A nanobody against an aromatic surface of bleomycin resistance protein

The nanobody covered a patch of bacterial bleomycin resistance protein where strands bearing tryptophan, histidine and tyrosine met two loops, one rich in phenylalanine and the other largely polar. None of the binders was made or assayed, so all structures and outcomes are predictions.

Target sequence: MIVHQTCPVLRIEDAREALNFWCETAGFAKDWEHRFEPGFPLYVQVSRGGLVLHLSQHQGDAPPGGLVFVRLEGLAAFCTELQQAGLAVAIRDQDWGQEMELRDPFGNRIRFCETPPAG

Starting nanobody: QVQLQESGGGLVQAGGSLRLSCAGSGRSLSDFFLAWFRQAPGKEREFVSSILPTGGGIVYRDSVKGRFTIARDNAANAVYLQMNSLKPEDTAVYYCAATDPALGLEYWGQGTQVTVSS

Predicted structure:
């Protein structure tokens, strides 16, 4: 088995609000979007630093309230950036590392975690 | 490359039923957004129905909702359109479409004629 990409699919409602949050506020790039016609449900790929997400308006696709766990480096700088963009995010110290939860307007959560360097 | 081949069109009386099939060859359709479009003479091509790669997120044009059903069969590498309670205004050439937006790919079949007589 060879995996080429893993993309969590998150349920969204308002497309404009979703793109504003993920792209304008959270600094993700919009890689591509798909609608068969104007006004139809949006399906979009957004990405940042190797994290690739699909955001879907389609009913019967992703359930509301998705959760993704992401290991990364550079959490403190990312947290500061999001705070400066107006988000109420914070780093919390855990036994396994520092964590920050990002919550979008639709109840989706990403739990970002930076683990201290191993010895 | 993907080649799409529609079948199942024909002449039918109003109120009748037809089942369109669209078979893919060259590669699997399982990762594609799949859709049916139609075009009546002298009119622009219009959307009929679509289905996500996962088999969910099904959408219908309002004028066919409740009468048409889209389904995909990955084992057969195909997508279907079951058309019930057909009306003369459903008369058109029906096209199968497969898209991969990540790669900017869009494939169309050659179409199958559906004619509904009153």
């Amino acid at each position: 088995m060879i995996v080429h990409q893993t993309c969590p699919v998150l349920r969204i409602e308002d497309a404009r609000e979703a793109l504003n949050f993920w792209c304008e506020t959270a600094g993700f790039a919009k890689d591509w979007e798909h609608r068969f016609e104007p006004g139809f449900p949006l399906y979009v790929q957004v990405s940042r630093g190797g994290l690739v997400l699909h955001l879907s308006q389609h009913q019967g696709d992703a359930p509301p309230g998705g959760l993704v766990f992401v290991r990364l480096e550079g959490l403190a700088a990312f947290c500061t950036e999001l705070q400066q963009a107006g988000l109420a995010v914070a780093i919390r110290d855990q036994d396994w590392g520092q964590e920050m939860e990002l919550r979008d307007p639709f109840g989706n959560r990403i739990r970002f975690c930076e683990t201290p360097p191993a010895g | 490359q993907v080649q799409l081949q529609e079948s199942g069109g024909g002449l039918v009386q109003a109120g009748g039923s037809l089942r369109l099939s669209c078979a893919g060859s060259g590669r699997s359709l399982s990762d594609f957004f799949l859709a049916w479009f139609r075009q009546a003479p002298g009119k622009e091509r219009e959307f009929v129905s679509s289905i996500l790669p996962t088999g969910g997120g099904i959408v219908y044009r309002d004028s066919v909702k409740g009468r048409f059903t889209i389904a995909r069969d990955n084992a057969a590498n195909a997508v279907y359109l079951q058309m019930n309670s057909l009306k003369p205004e459903d008369t058109a050439v029906y096209y199968c479409a497969a898209t991969d937006p990540a790669l900017g790919l869009e494939y169309w079949g050659q179409g199958t004629q559906v004619t509904v007589s009153s």

Numbering runs sequentially along each chain, without an antibody scheme. At the start, binder F33, A35, F37, F47 and S50 surrounded target F36, while P101 and A102 of CDR3 lay against target W32. In CDR2, L52 met target H58 and D61, and V59 met target F40 and P41. Each variant was compared with its parent, the best design up to that point.

F33M with G57H was expected to give a much weaker binder. Binder F33 had rested against target H34, F36 and Y43, and binder G57 had made a backbone hydrogen bond to target H58. The variant could not be placed reliably, perhaps because it lost an aromatic ring, a flexible glycine, or both.

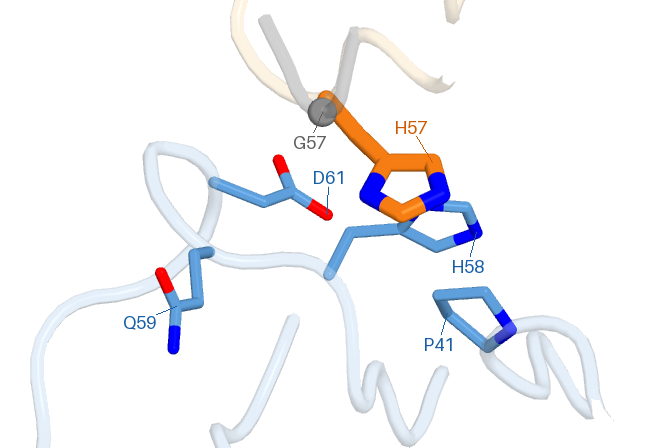
G57H is laid onto the parent's pose near target P41, H58, Q59 and D61, with the old residue gray, the new one orange and the target blue. Dashes in these pictures mark polar contacts in a single prediction; the text counts only contacts that most of the models share.

F33H with P101F was strongly disfavored by the calculation, and no dependable pose emerged. Histidine made binder position 33 more polar, while phenylalanine replaced a compact proline that had fitted against target W32 and H34. Either could have spoiled the aromatic packing.

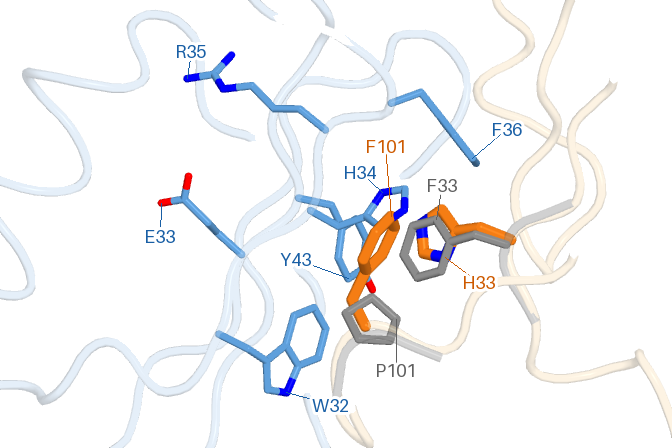
P101F and F33H are overlaid on the parent's pose beside target W32, H34, F36 and Y43.

T54S was predicted to stabilize the complex and was carried forward. The substitution removed a methyl group from CDR2 and kept the hydroxyl. Both residues only grazed target D61, so the contacts did not explain the gain.

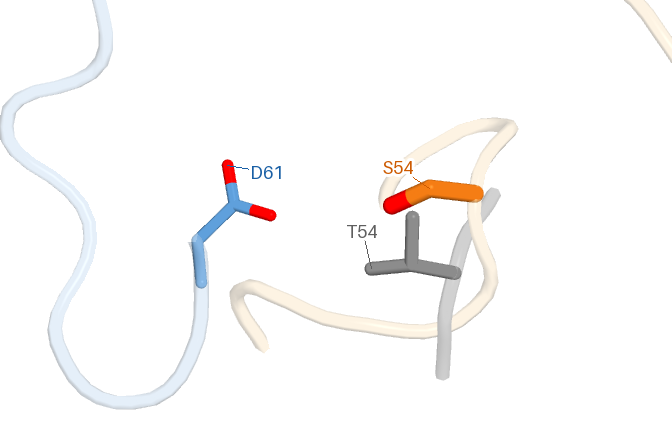
T54S is shown beside target D61.

L34F made the nanobody less likely to bind, by the model. This CDR1 position had only marginal contact with target F36 before and after. It usually faces the nanobody core, where a larger ring may have disturbed the support for its neighbors.

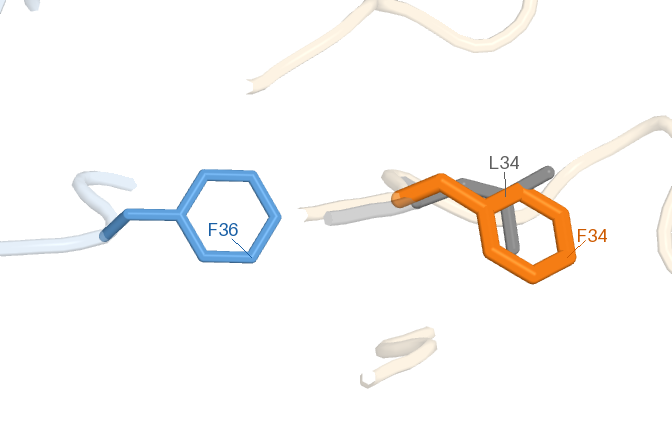
L34F is shown with target F36.

L34V with G57S was predicted to destabilize the complex greatly, leaving its geometry uncertain. Valine may have underfilled the core, and serine may have restricted the glycine backbone that had bonded to target H58. The two effects could not be separated.

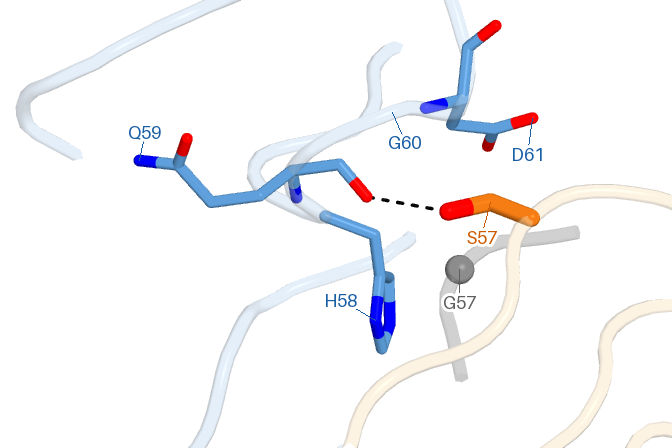
G57S appears beside target H58, Q59, G60 and D61.

The I58W and P101R variant was expected to be a far weaker binder. Binder I58 had only brushed target Q59, whereas P101 had sat against target W32 and H34. Both replacements added considerable bulk, but no trustworthy pose showed whether that was the cause.

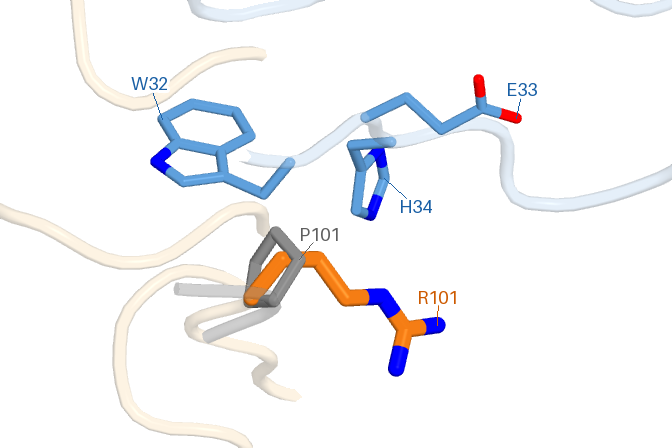
P101R is drawn with target W32, E33 and H34.

S50D with G56Q was favored by the calculation, and both joined T54S in the parent. Binder D50 lay against target F36, as serine had. Binder Q56 reached target D61, where glycine had merely skimmed target G60, and binder T99 gained contact with target F36. The added packing may have helped, though neither substitution was tried alone.

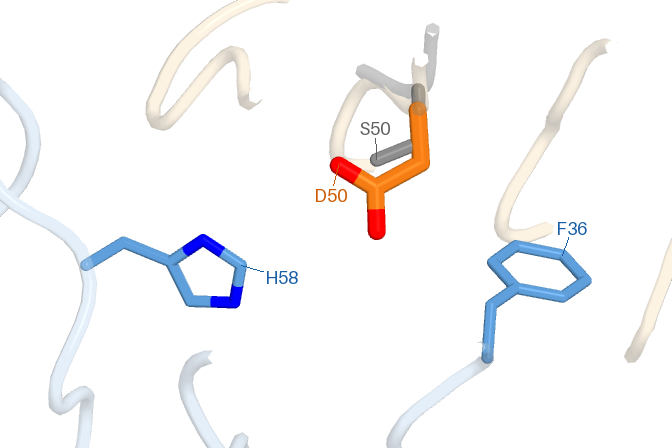
S50D is shown near target F36 and H58.

Q56G with V59I left predicted binding about the same, and the parent was retained. Binder position 56 gave up its contact with target D61, while I59 covered target F40 and P41 as valine had. A loss and a gain might have cancelled, or both substitutions might have mattered little.

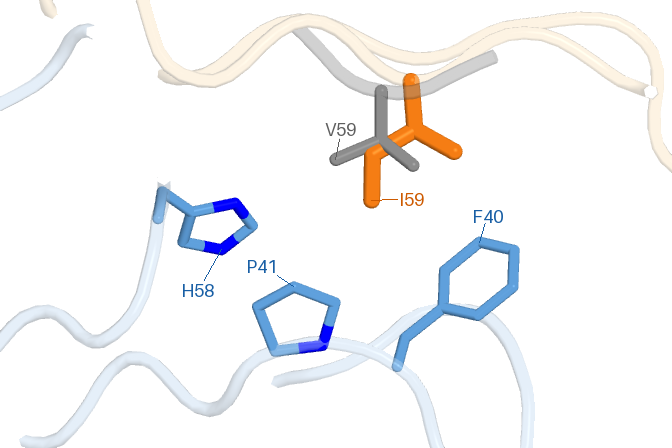
V59I appears with target F40, P41 and H58.

V59Y made binding much less likely, by the model. Tyrosine still met target F40 and P41, and new hydrogen bonds joined binder D50 to target H58 and the backbones of binder I58 and target Q59. However, binder F33, F47 and T99 lost packing against target F36, E37 and H34, respectively. The large ring seemed to fit only at the expense of the wider interface.

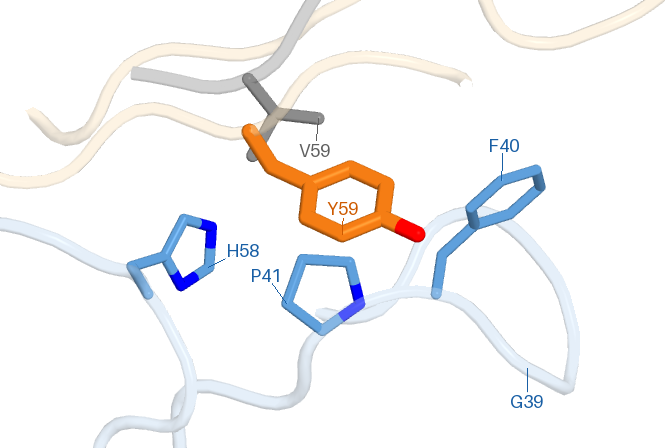
V59Y is drawn beside target G39, F40, P41 and H58.

The calculation strongly disfavored A35I with L52N and found no convincing arrangement for the complex. In the parent, binder A35 adjoined target F36, and L52 lay against target Y43, H58 and D61. Isoleucine may have crowded the phenylalanine, while asparagine offered less nonpolar surface than leucine.

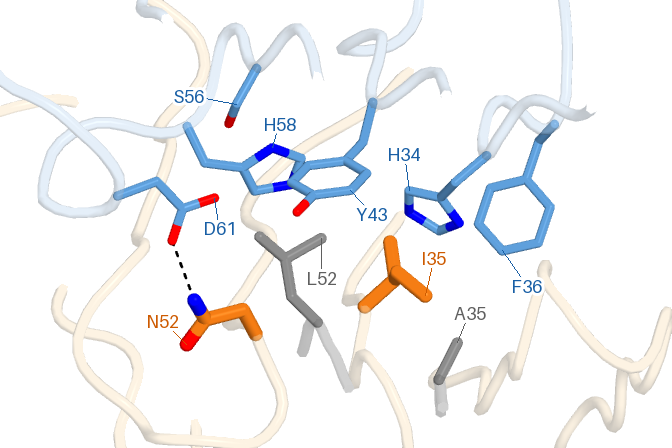
L52N and A35I are shown among target H34, F36, Y43, H58 and D61.

D50S with V59I was expected to give a stronger binder, and the new parent carried T54S, G56Q and V59I. The restored serine still touched target F36, and isoleucine still covered target F40 and P41, although binder F37 and T99 lost contact with target F36. Removing a charge beside one aromatic ring and adding a little nonpolar bulk beside another plausibly outweighed those losses.

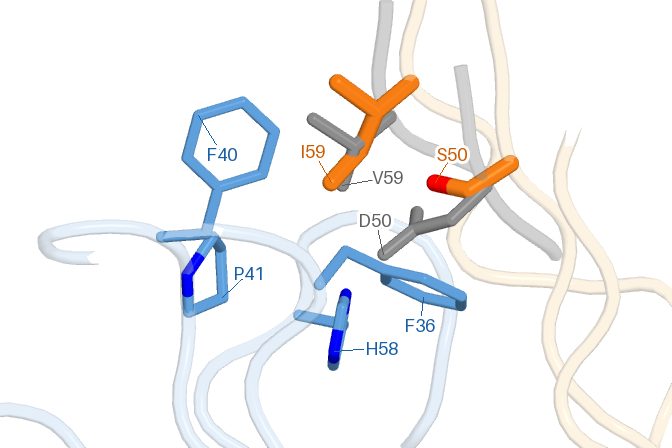
V59I and D50S appear with target F36, F40, P41 and H58.

F33I with P101L was predicted to destabilize the complex severely. In this parent, binder F33 touched target W32, H34, F36 and Y43, sharing the tryptophan and histidine with binder P101. The variant had no reliable pose despite remaining hydrophobic at both sites, which suggested that shape mattered at one or both.

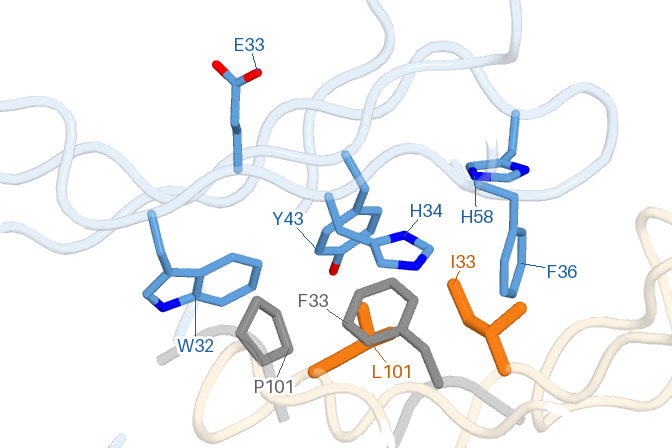
F33I and P101L are drawn among target W32, H34, F36 and Y43.

With F33M and Q56P, the nanobody was far less likely to bind, by the model, and its placement was unresolved. Methionine lacked the flat face that binder F33 had presented to the target's rings. Binder Q56 had by then only fringed target G60 and D61, but proline could have distorted CDR2.

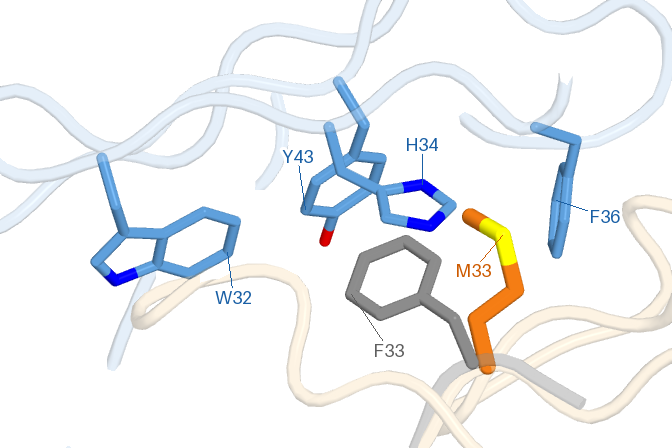
F33M is laid onto the parent's pose beside target W32, H34, F36 and Y43.

I59V with T99K was heavily disfavored by the calculation. Valine kept contact with target F40 but lost P41. Lysine reached target F36 as well as H34, which threonine had touched, and binder G57 regained its backbone hydrogen bond to target H58. The cost of a charge among aromatic rings, the reduced packing at binder position 59, or both may have outweighed these additions.

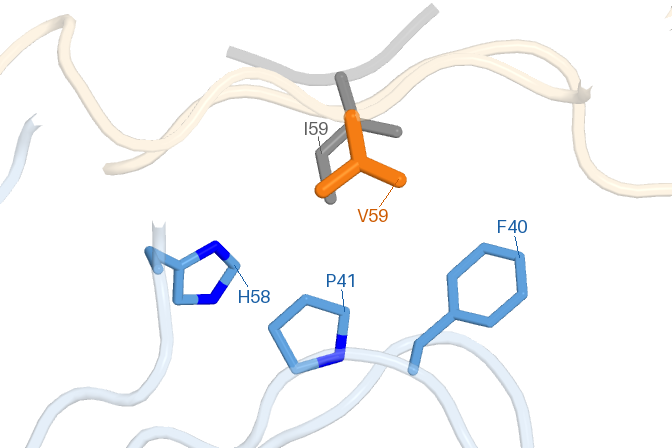
I59V is shown with target F40, P41 and H58.

S50D with P101R was expected to yield a much weaker binder. Binder position 50 stayed against target F36, but the pose shifted, and arginine met target Y43 instead of proline's partners, W32 and H34. Binder F33 and A102 also lost packing on target W32, although A102 gained a backbone hydrogen bond to it. Since an earlier parent had accommodated D50, arginine was the likelier cause.

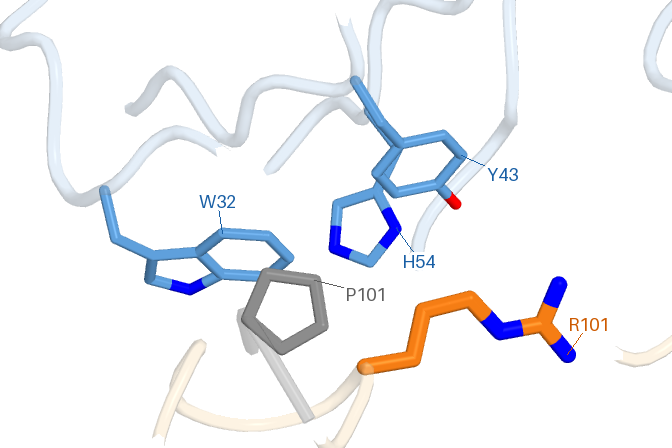
P101R appears near target W32, Y43 and H54, with the parent laid onto the new pose.

G57F was predicted to destabilize the complex greatly. The binder's glycine had lightly skirted target H58, Q59 and G60, and the variant could not be positioned with confidence. As with the histidine and serine variants here, a side chain may have lacked room or hindered a backbone conformation suited to glycine.

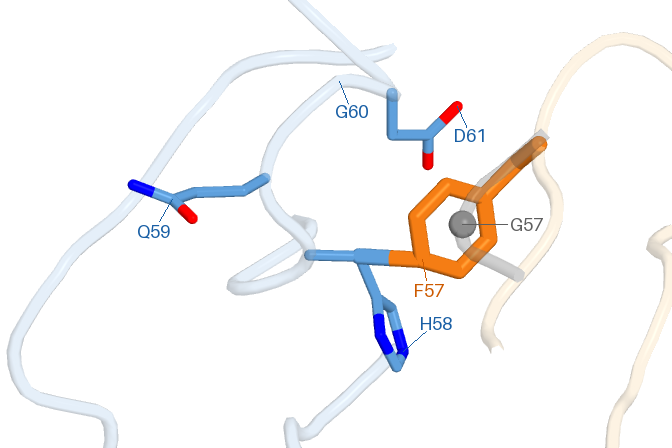
G57F is drawn beside target H58, Q59, G60 and D61.

T99I with P101L made binding far less likely, by the model. In a shifted pose, binder position 99 moved from target H34 to F36, and position 101 exchanged target W32 for Y43. Binder R61 gained a salt bridge to target E37, but binder F33 lost target W32, H34 and Y43. The new polar contact apparently could not replace that aromatic packing.

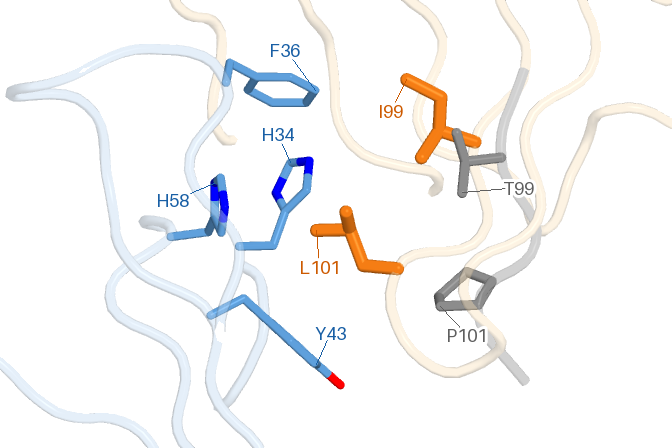
P101L and T99I appear with target H34, F36, Y43 and H58, with the parent overlaid on the new pose.

The best design carried T54S, G56Q and V59I. It was expected to be a much stronger binder than the starting nanobody, with moderate confidence in the modelled interface.

Final nanobody: QVQLQESGGGLVQAGGSLRLSCAGSGRSLSDFFLAWFRQAPGKEREFVSSILPSGQGIIYRDSVKGRFTIARDNAANAVYLQMNSLKPEDTAVYYCAATDPALGLEYWGQGTQVTVSS

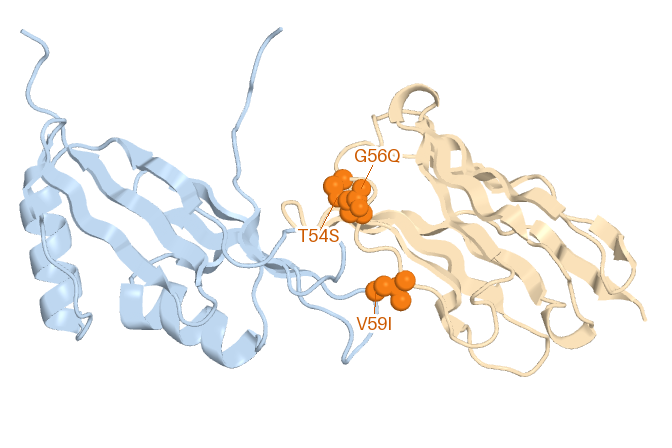
The whole final complex is shown with the target pale blue, the binder pale orange and the side chains that differ from the start as orange spheres.

On this target, the predictions favored a close nonpolar fit to exposed rings. Binder F33 supplied an aromatic face to target W32, H34, F36 and Y43, while compact T99, P101 and A102 covered target W32 and H34. Small, uncharged binder A35 and S50 joined F47 around target F36, and binder L52 spanned target Y43, H58 and D61. Against target F40 and P41, a medium aliphatic residue at binder position 59 was preferred to tyrosine. At the binder's edge, serine was favored at 54 and glycine at 57, while the separate value of Q56 remained uncertain.

The predictions argued against aromatic bulk at binder positions 34, 57 and 59, and against trading ring packing for extra polar contacts. Every variant that replaced binder F33 or P101 was also strongly disfavored, although each carried two substitutions, so the case for keeping these residues rested on a recurring pattern and on their central contacts.